Nanobody variants against the sulfur carrier protein TusA

Target, TusA from Enterobacterales: MILNLIGLRCPEPIMVIRKTIRNIKKNEKILVLSDDPATKRDIPNFCYFMEHQLLKHEITIKPYRFLLKKGL

Starting nanobody (numbered sequentially along the chain): QVQLQESGGGLVQPGGSLTLSCAASGYTSSIQAMGWFRQAPGKENEGVAAILVKFGVTTYADSVKGRFTISRDNAKDTVYLRMNSLKPEDTAIYYCASSKEFTLLAEYYDYWGQGTQVTVSS

Structure prediction before any mutation:
């Protein structure tokens, strides 16, 4: 599943990610694309506090890419 | 291999309401997202609203937030755009489109409808 959130700005990228990951099954993956600098901090923090896995992220060039896996 | 059919366009006065419909047919299992786009004369095509069809997750252009609502009929492969508080600036051809990605960016949409005209004028 690909969430291409390029052009969206805080708080909307996290809101979309949260609504989406709530609806998927454990171990399912989401690829997120973003160009909002806030997501470099917000997505890792979201995964940490909500107990999802951030499998990979690439934030050195735009668009930023985040591969998430639904935890518990 | 996806066909999209829009309906519901027309002429409406400022402050009025209109609901557009888009029915998808063909290989609809490939659709992850559907969106509404609009093009006014002399302007670039812009994303208006998108929906992640399986889960009903939505996003909107800032210019329509609070006035427009995208929704879906789970059983019919159909999405709607309810447009309230219409302004002359909303005058455009409105296109329905489908994608494998959830986005407001037109370049990521694979299949397009023919467009329906919405005119907001007194």
């Amino acid at each position: 599943m690909i969430l291409n959130l390029i052009g969206l700005r805080c708080p909307e990228p996290i809101m979309v990610i949260r609504k989406t990951i709530r609806n998927i099954k454990k171990n399912e993956k989401i690829l997120v694309l973003s160009d909002d600098p806030a997501t470099k901090r917000d997505i890792p923090n979201f995964c940490y506090f909500m107990e999802h896995q951030l499998l990979k992220h690439e934030i050195t060039i735009k668009p930023y890419r985040f591969l998430l896996k639904k935890g518990l | 291999q996806v066909q999209l059919q829009e309906s519901g366009g027309g002429l409406v006065q400022p402050g009025g309401s209109l609901t557009l419909s888009c029915a998808a047919s063909g290989y609809t299992s490939s659709i992850q997202a559907m969106g509404w786009f609009r093009q006014a004369p002399g302007k670039e095509n812009e994303g208006v609203a998108a929906i992640l069809v399986k889960f009903g997750v939505t996003t909107y252009a800032d210019s329509v937030k609070g006035r427009f609502t995208i929704s879906r009929d789970n059983a019919k492969d159909t999405v709607y755009l309810r447009m309230n508080s219409l302004k002359p600036e909303d005058t455009a051809i409105y296109y329905c489109a489908s994608s494998k990605e959830f986005t407001l960016l037109a370049e990521y949409y694979d299949y397009w409808g023919q467009g329906t005209q919405v005119t907001v004028s007194s």

All structures and effects described here come from computation, and none has been measured by experiment.

Variant 1. T58S shortens Thr58 in the binder's CDR2, which only grazes Val16 on a target helix. Placed in the starting design, the mutation leaves predicted binding about where it was. Ser58 brushes the target's Glu12 and Val16, and the missing methyl group probably contributed little at such a peripheral position. The starting design remains the current lead.

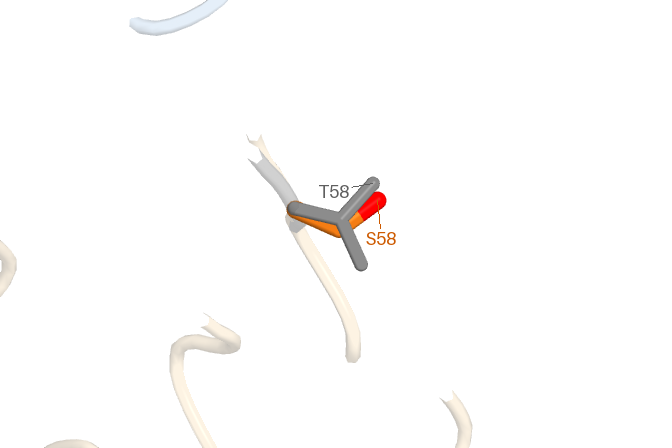
Close-up of T58S, with the old side chain gray and the new one orange; target residues, blue in these views, are too distant to be drawn here. Throughout, dashed lines are the polar contacts of just the one model drawn; the text goes by what most predictions agree on, which may be fewer bonds.

Variant 2. T59L replaces CDR2 Thr59, which hydrogen-bonds to the target's Glu12, with a larger nonpolar residue. The predicted effect on binding is favorable. Leu59 gives up the hydrogen bond and packs against the target's Leu8 and Val16. Elsewhere, binder Tyr108 gains contact with target Asn4, while binder Val57 and Phe102 lose contact with target Val16 and Leu5, respectively. Covering a hydrophobic patch is probably worth more here than a polar bond that water can replace. T59L is carried forward in the current lead.

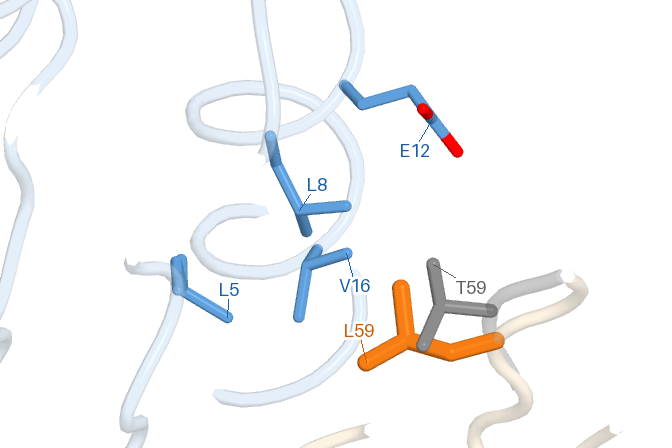
T59L shown with target residues Leu5, Leu8, Glu12 and Val16.

Variant 3. E101N shortens and neutralizes CDR3 Glu101, which lies against Ile2 and hydrogen-bonds to Asn4, both on the target's N-terminal strand. In silico, the mutation should lower affinity. Asn101 keeps both interactions and also packs against Asn4, although binder Leu59 loses contact with target Val16. The local contacts do not explain the decline, but glutamate's reach or charge may make for a better hydrogen bond. Glu101 stays.

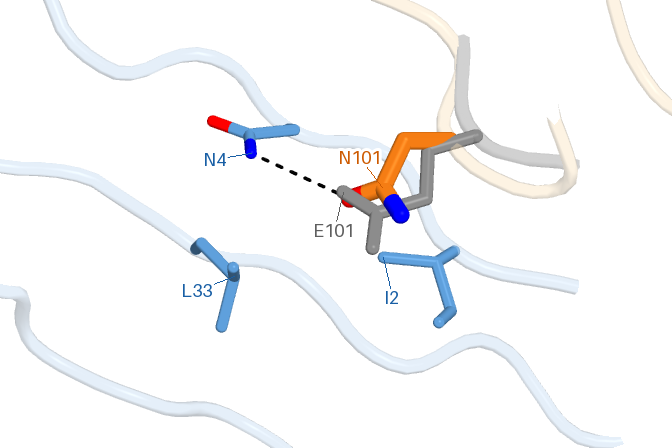
E101N shown with target residues Ile2, Asn4 and Leu33.

Variant 4. L105T puts a smaller, more polar residue in place of CDR3 Leu105, which rests on Ile6 in a target loop. Carrying it, the binder forms a much weaker predicted interaction than the current lead does. Thr105 hardly reaches Ile6, which suggests that this contact needs a longer hydrophobic side chain. Leu105 is kept.

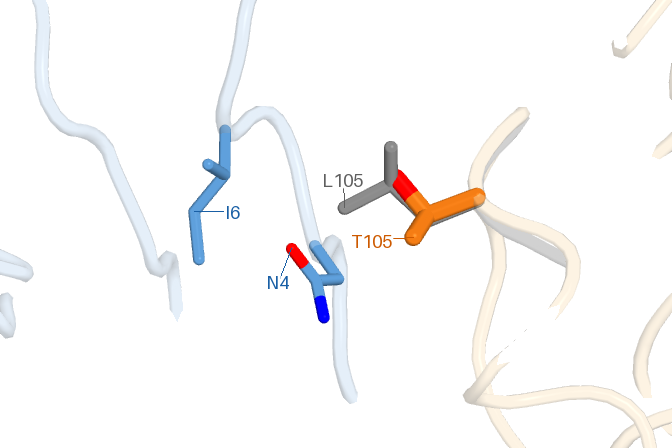
L105T shown with target residues Asn4 and Ile6.

Variant 5. L52I moves the side-chain branch of CDR2 Leu52, which packs against the target's Met1. The variant is predicted to associate with TusA more readily than the current lead. Ile52 makes only light contact with the target's Met1, Leu3 and Thr20, so the contacts offer no clear explanation. Its shape may fit better between the target's strand and helix, or it may steady CDR2. L52I joins T59L in the current lead.

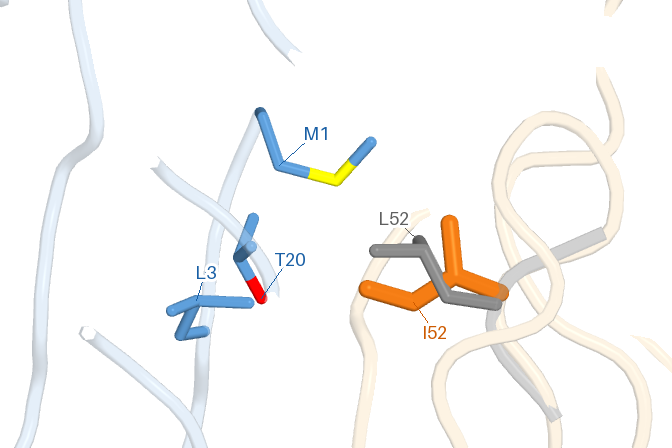
L52I shown with target residues Met1, Leu3 and Thr20.

Variant 6. I52V removes one carbon from binder Ile52, which lightly touches the target's Met1, Leu3 and Thr20. With it introduced, predicted affinity falls. Val52 packs against Met1 alone, and binder Phe55 gains contact with target Thr20. Valine branches at the same point as isoleucine, so branching alone seems insufficient, and isoleucine's combination of shape and length probably matters. Ile52 stays.

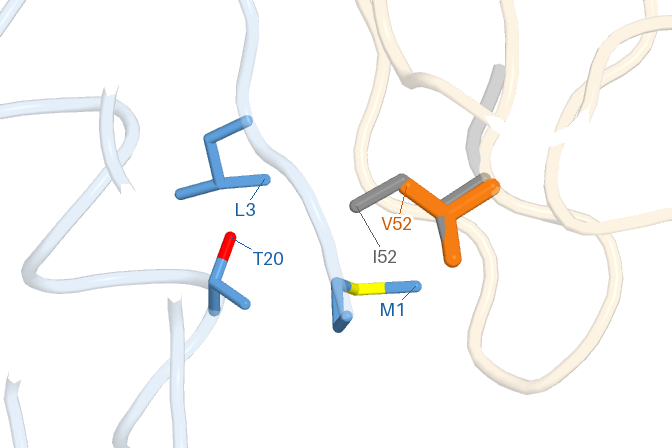
I52V shown with target residues Met1, Leu3 and Thr20.

Variant 7. F102Y adds a hydroxyl to CDR3 Phe102, whose backbone hydrogen-bonds to that of the target's Ile2 and Asn4 while its ring lies on the target's Leu3 and Val16. Placed in the current lead, the mutation shifts predicted binding very unfavorably. No reliable bound arrangement emerges, so there are no new contacts to interpret. The ring's hydrophobic surroundings plausibly offer a hydroxyl neither room nor a partner. Phe102 is retained.

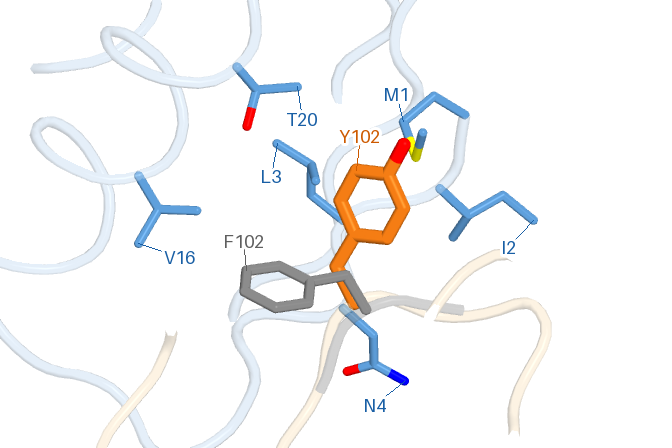
F102Y laid onto the earlier design's pose, with target residues Met1, Ile2, Leu3, Asn4, Val16 and Thr20.

Variant 8. V57D places a negative charge at CDR2 Val57, which packs against Lys19 on the target helix. The computed effect on binding is strongly unfavorable. A salt bridge to the lysine might seem possible, but the variant cannot be placed on the target with confidence. Valine may be covering the nonpolar stem of Lys19, where a carboxylate would be costly to strip of water. The mutation is dropped.

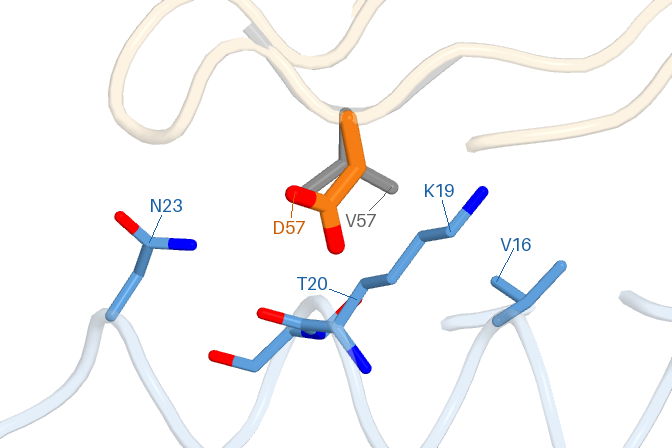
V57D laid onto the earlier design's pose, with target residues Val16, Lys19, Thr20 and Asn23.

Variant 9. F102L swaps the ring of binder Phe102, which contacts the target's Leu3 and Val16, for a smaller aliphatic group. According to the calculation, this should reduce affinity. Leu102 preserves the backbone hydrogen bonds to target Ile2 and Asn4 and the contact with Leu3, but it no longer reaches Val16. Taken with F102Y, this suggests a site that suits a fully nonpolar side chain large enough to span strand and helix. Phe102 stays.

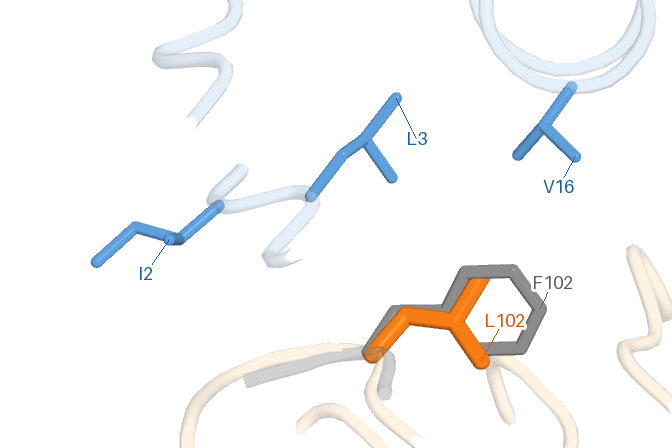
F102L shown with target residues Ile2, Leu3 and Val16.

Variant 10. E101V makes binder position 101 nonpolar, where glutamate touches the target's Ile2 and hydrogen-bonds to its Asn4. The modelled interaction is much weaker than that of the current lead. Val101 still lies against Ile2 but cannot make the side-chain hydrogen bond. Binder Tyr108 gains a hydrogen bond to Asn4, and binder Leu105 comes away from target Ile6. The new bond apparently does not make up for the two losses, and Glu101 is kept.

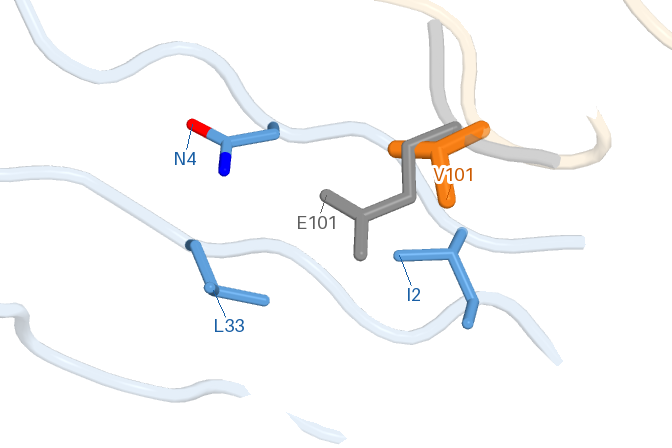
E101V shown with target residues Ile2, Asn4 and Leu33.

Variant 11. L59M substitutes an unbranched, more flexible side chain for binder Leu59, which sits on the target's Leu8 and Val16. The variant is expected to associate less readily than the current lead. Met59 only skims the target's Leu5 and Leu8, and binder Tyr108 loses contact with target Asn4. Hydrophobicity alone seems not to be enough, and leucine's compact branched end probably fits this patch better. Leu59 stays.

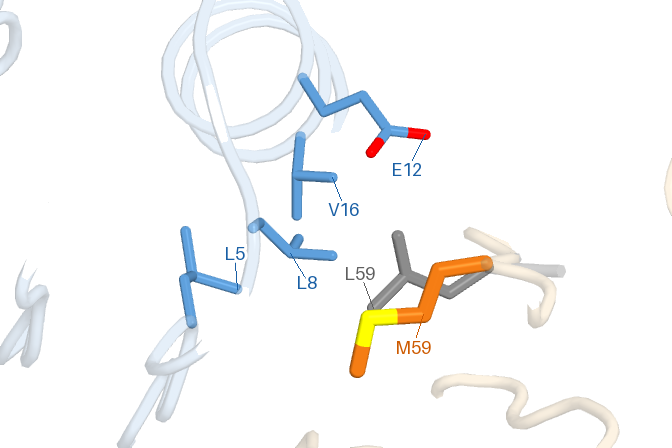
L59M shown with target residues Leu5, Leu8, Glu12 and Val16.

Variant 12. E101S puts a short polar residue in place of binder Glu101, the neighbor of target Ile2 and hydrogen-bond partner of target Asn4. With it introduced, predicted affinity falls sharply. Ser101 keeps the Ile2 contact but makes no bond to Asn4, presumably because it is too short. Valine and serine both lose this bond and cost more than asparagine, which keeps it, so the bond is likely a major part of the position's value. Glu101 remains.

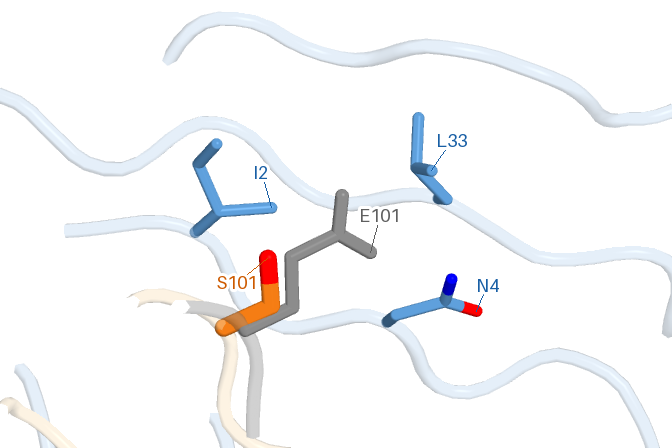
E101S shown with target residues Ile2, Asn4 and Leu33.

Variant 13. L105G removes the side chain of binder Leu105, which covers the target's Ile6. In the current lead, this shifts computed binding markedly for the worse. Gly105 has no consistent contact with the target and may also loosen CDR3. As with threonine, the simplest reading is that Ile6 loses its hydrophobic partner. Leu105 is retained.

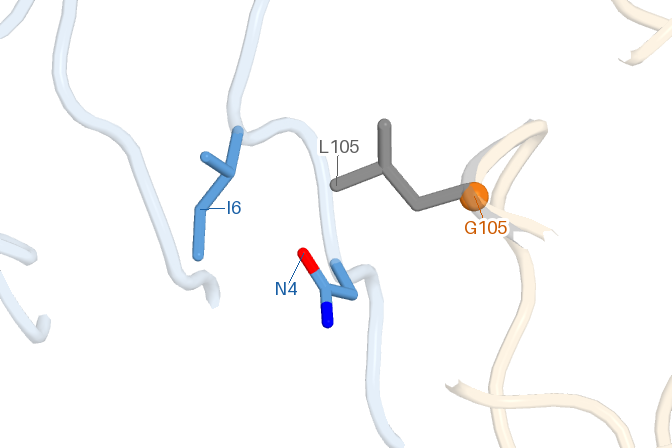
L105G shown with target residues Asn4 and Ile6.

Variant 14. Q32Y introduces an aromatic ring at CDR1 Gln32, which makes only glancing contact with the target's Met1. The predicted effect on binding is highly unfavorable. The calculation finds no dependable pose, and the slight original contact does not account for so large a change. Tyrosine may crowd the target's N-terminus or disturb the neighboring binder loops. Gln32 stays.

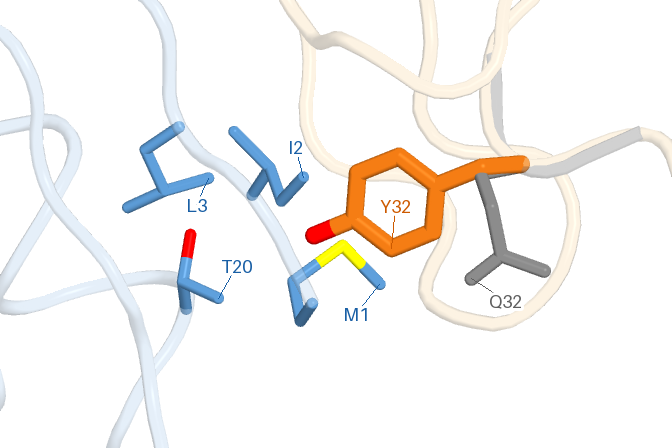
Q32Y laid onto the earlier design's pose, with target residues Met1, Ile2, Leu3 and Thr20.

Variant 15. T103S takes the methyl group from CDR3 Thr103, which packs against the target's Asn4 and hydrogen-bonds to its backbone. In silico, affinity should decrease. Ser103 still touches Asn4 but loses the hydrogen bond, even though it has a hydroxyl. Threonine's methyl probably helps hold that group in the bonding orientation. Thr103 is kept.

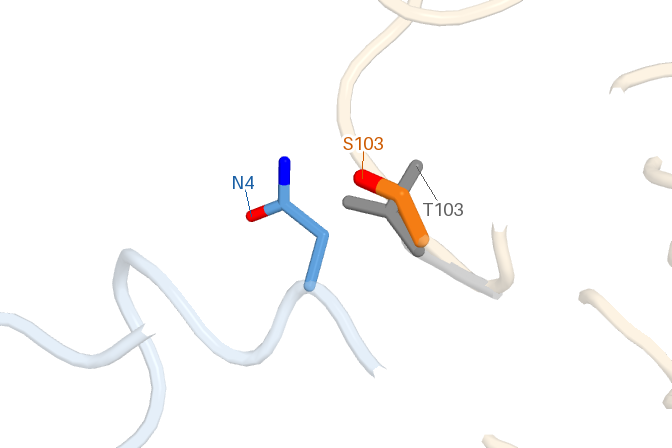
T103S shown with target residue Asn4.

Variant 16. Y108L replaces CDR3 Tyr108, which lies against the target's Asn4, with an aliphatic residue. Carrying it, the binder is predicted to interact far more weakly than the current lead. Leu108 also packs against Asn4, so the contacts leave the drop unexplained. Tyrosine's flat ring or its hydroxyl may suit the asparagine amide better, or may help support CDR3. The mutation is not adopted.

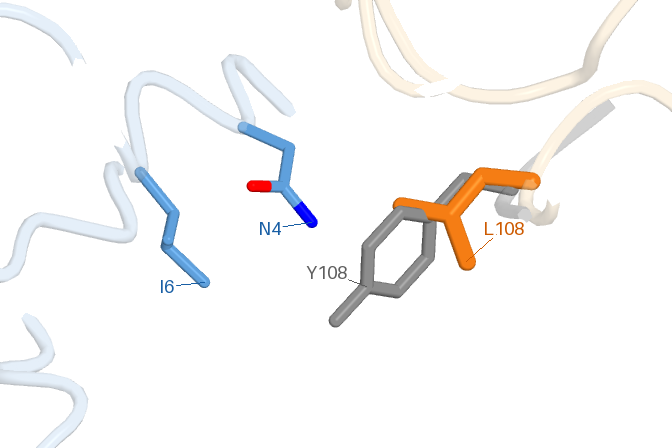
Y108L shown with target residues Asn4 and Ile6.

Variant 17. Y108D puts a short, charged side chain at the same binder position, in place of the ring that rests on target Asn4. The variant is predicted to associate far less readily than the current lead. Its position on the target is too uncertain to assign contacts. Since both a nonpolar and a charged replacement fare poorly, tyrosine's size and shape are probably what count. Tyr108 stays.

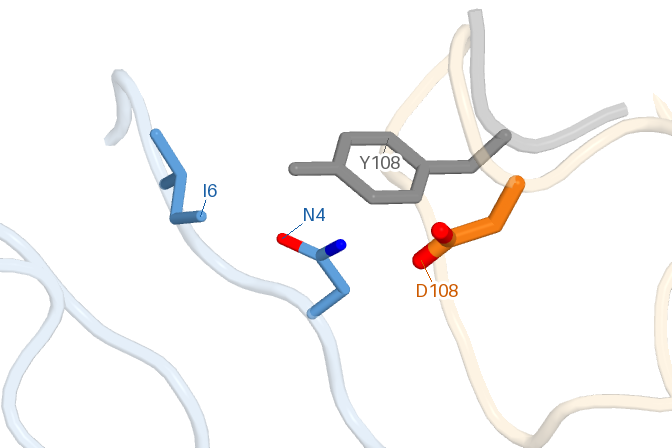
Y108D laid onto the earlier design's pose, with target residues Asn4 and Ile6.

Variant 18. V57Y enlarges binder Val57, which contacts the target's Lys19. With it introduced, computed affinity falls steeply. Tyr57 packs against target Val16 and Lys19, and binder Lys54 gains a hydrogen bond to the backbone of target Asn23. Binder Phe55 gains contact with target Lys19 and Thr20 but leaves Ile24. Binder framework residue Lys65 loses its salt bridge to target Glu12, although an unfavorable approach of binder Asp62 to that glutamate also disappears. The ring seems to displace the binder along the helix at a cost that the added contacts do not repay. Val57 is retained.

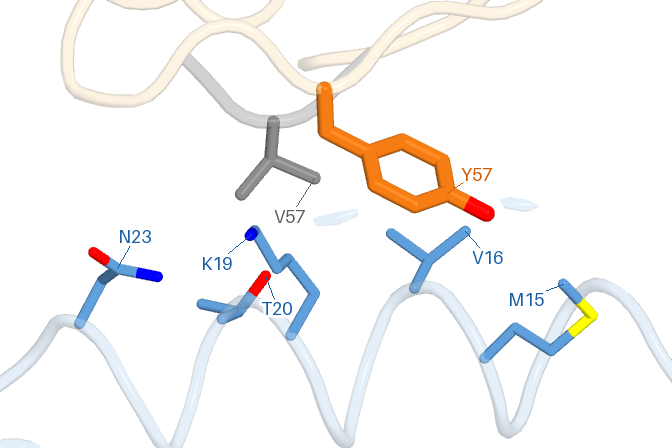
V57Y shown with target residues Met15, Val16, Lys19, Thr20 and Asn23.

The best design overall is L52I+T59L, which has a confidently modelled interface and is predicted to bind better than the starting nanobody.

Final sequence: QVQLQESGGGLVQPGGSLTLSCAASGYTSSIQAMGWFRQAPGKENEGVAAIIVKFGVTLYADSVKGRFTISRDNAKDTVYLRMNSLKPEDTAIYYCASSKEFTLLAEYYDYWGQGTQVTVSS

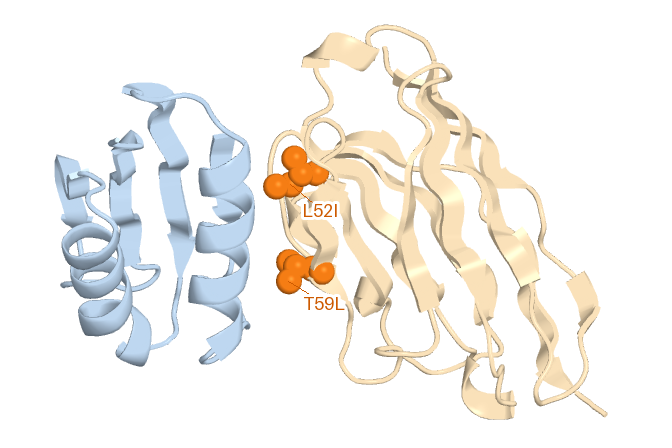
The whole final complex, with TusA pale blue, the binder pale orange and the side chains changed by L52I+T59L as orange spheres.

The predictions favor a binder whose CDR3 pairs with TusA's N-terminal strand. Binder Phe102 makes backbone hydrogen bonds to target Ile2 and Asn4, and its nonpolar ring spans target Leu3 and Val16. Around target Asn4, the preferred binder residues are a long hydrogen-bonding glutamate at 101, a threonine at 103 to meet the backbone, and a tyrosine ring at 108. Target Ile6 calls for a sizeable hydrophobic partner, supplied by binder Leu105.

In CDR2, the predictions favor aliphatic side chains of particular shapes: isoleucine at 52 near target Met1, Leu3 and Thr20, a compact valine at 57 against target Lys19, and leucine at 59 on target Leu8 and Val16. Binder Phe55 covers target Met1, Asn23 and Ile24, and binder Lys65 pairs with target Glu12, although neither is tested by mutation. Binder position 58 tolerates serine.

The predictions argue against shrinking binder residues 52, 101, 102, 103, 105 or 108, against aspartate at 57 or 108, and against tyrosine at 32, 57 or 102. Even a light contact can mark a position with little tolerance for change, and added contacts do not by themselves improve predicted binding.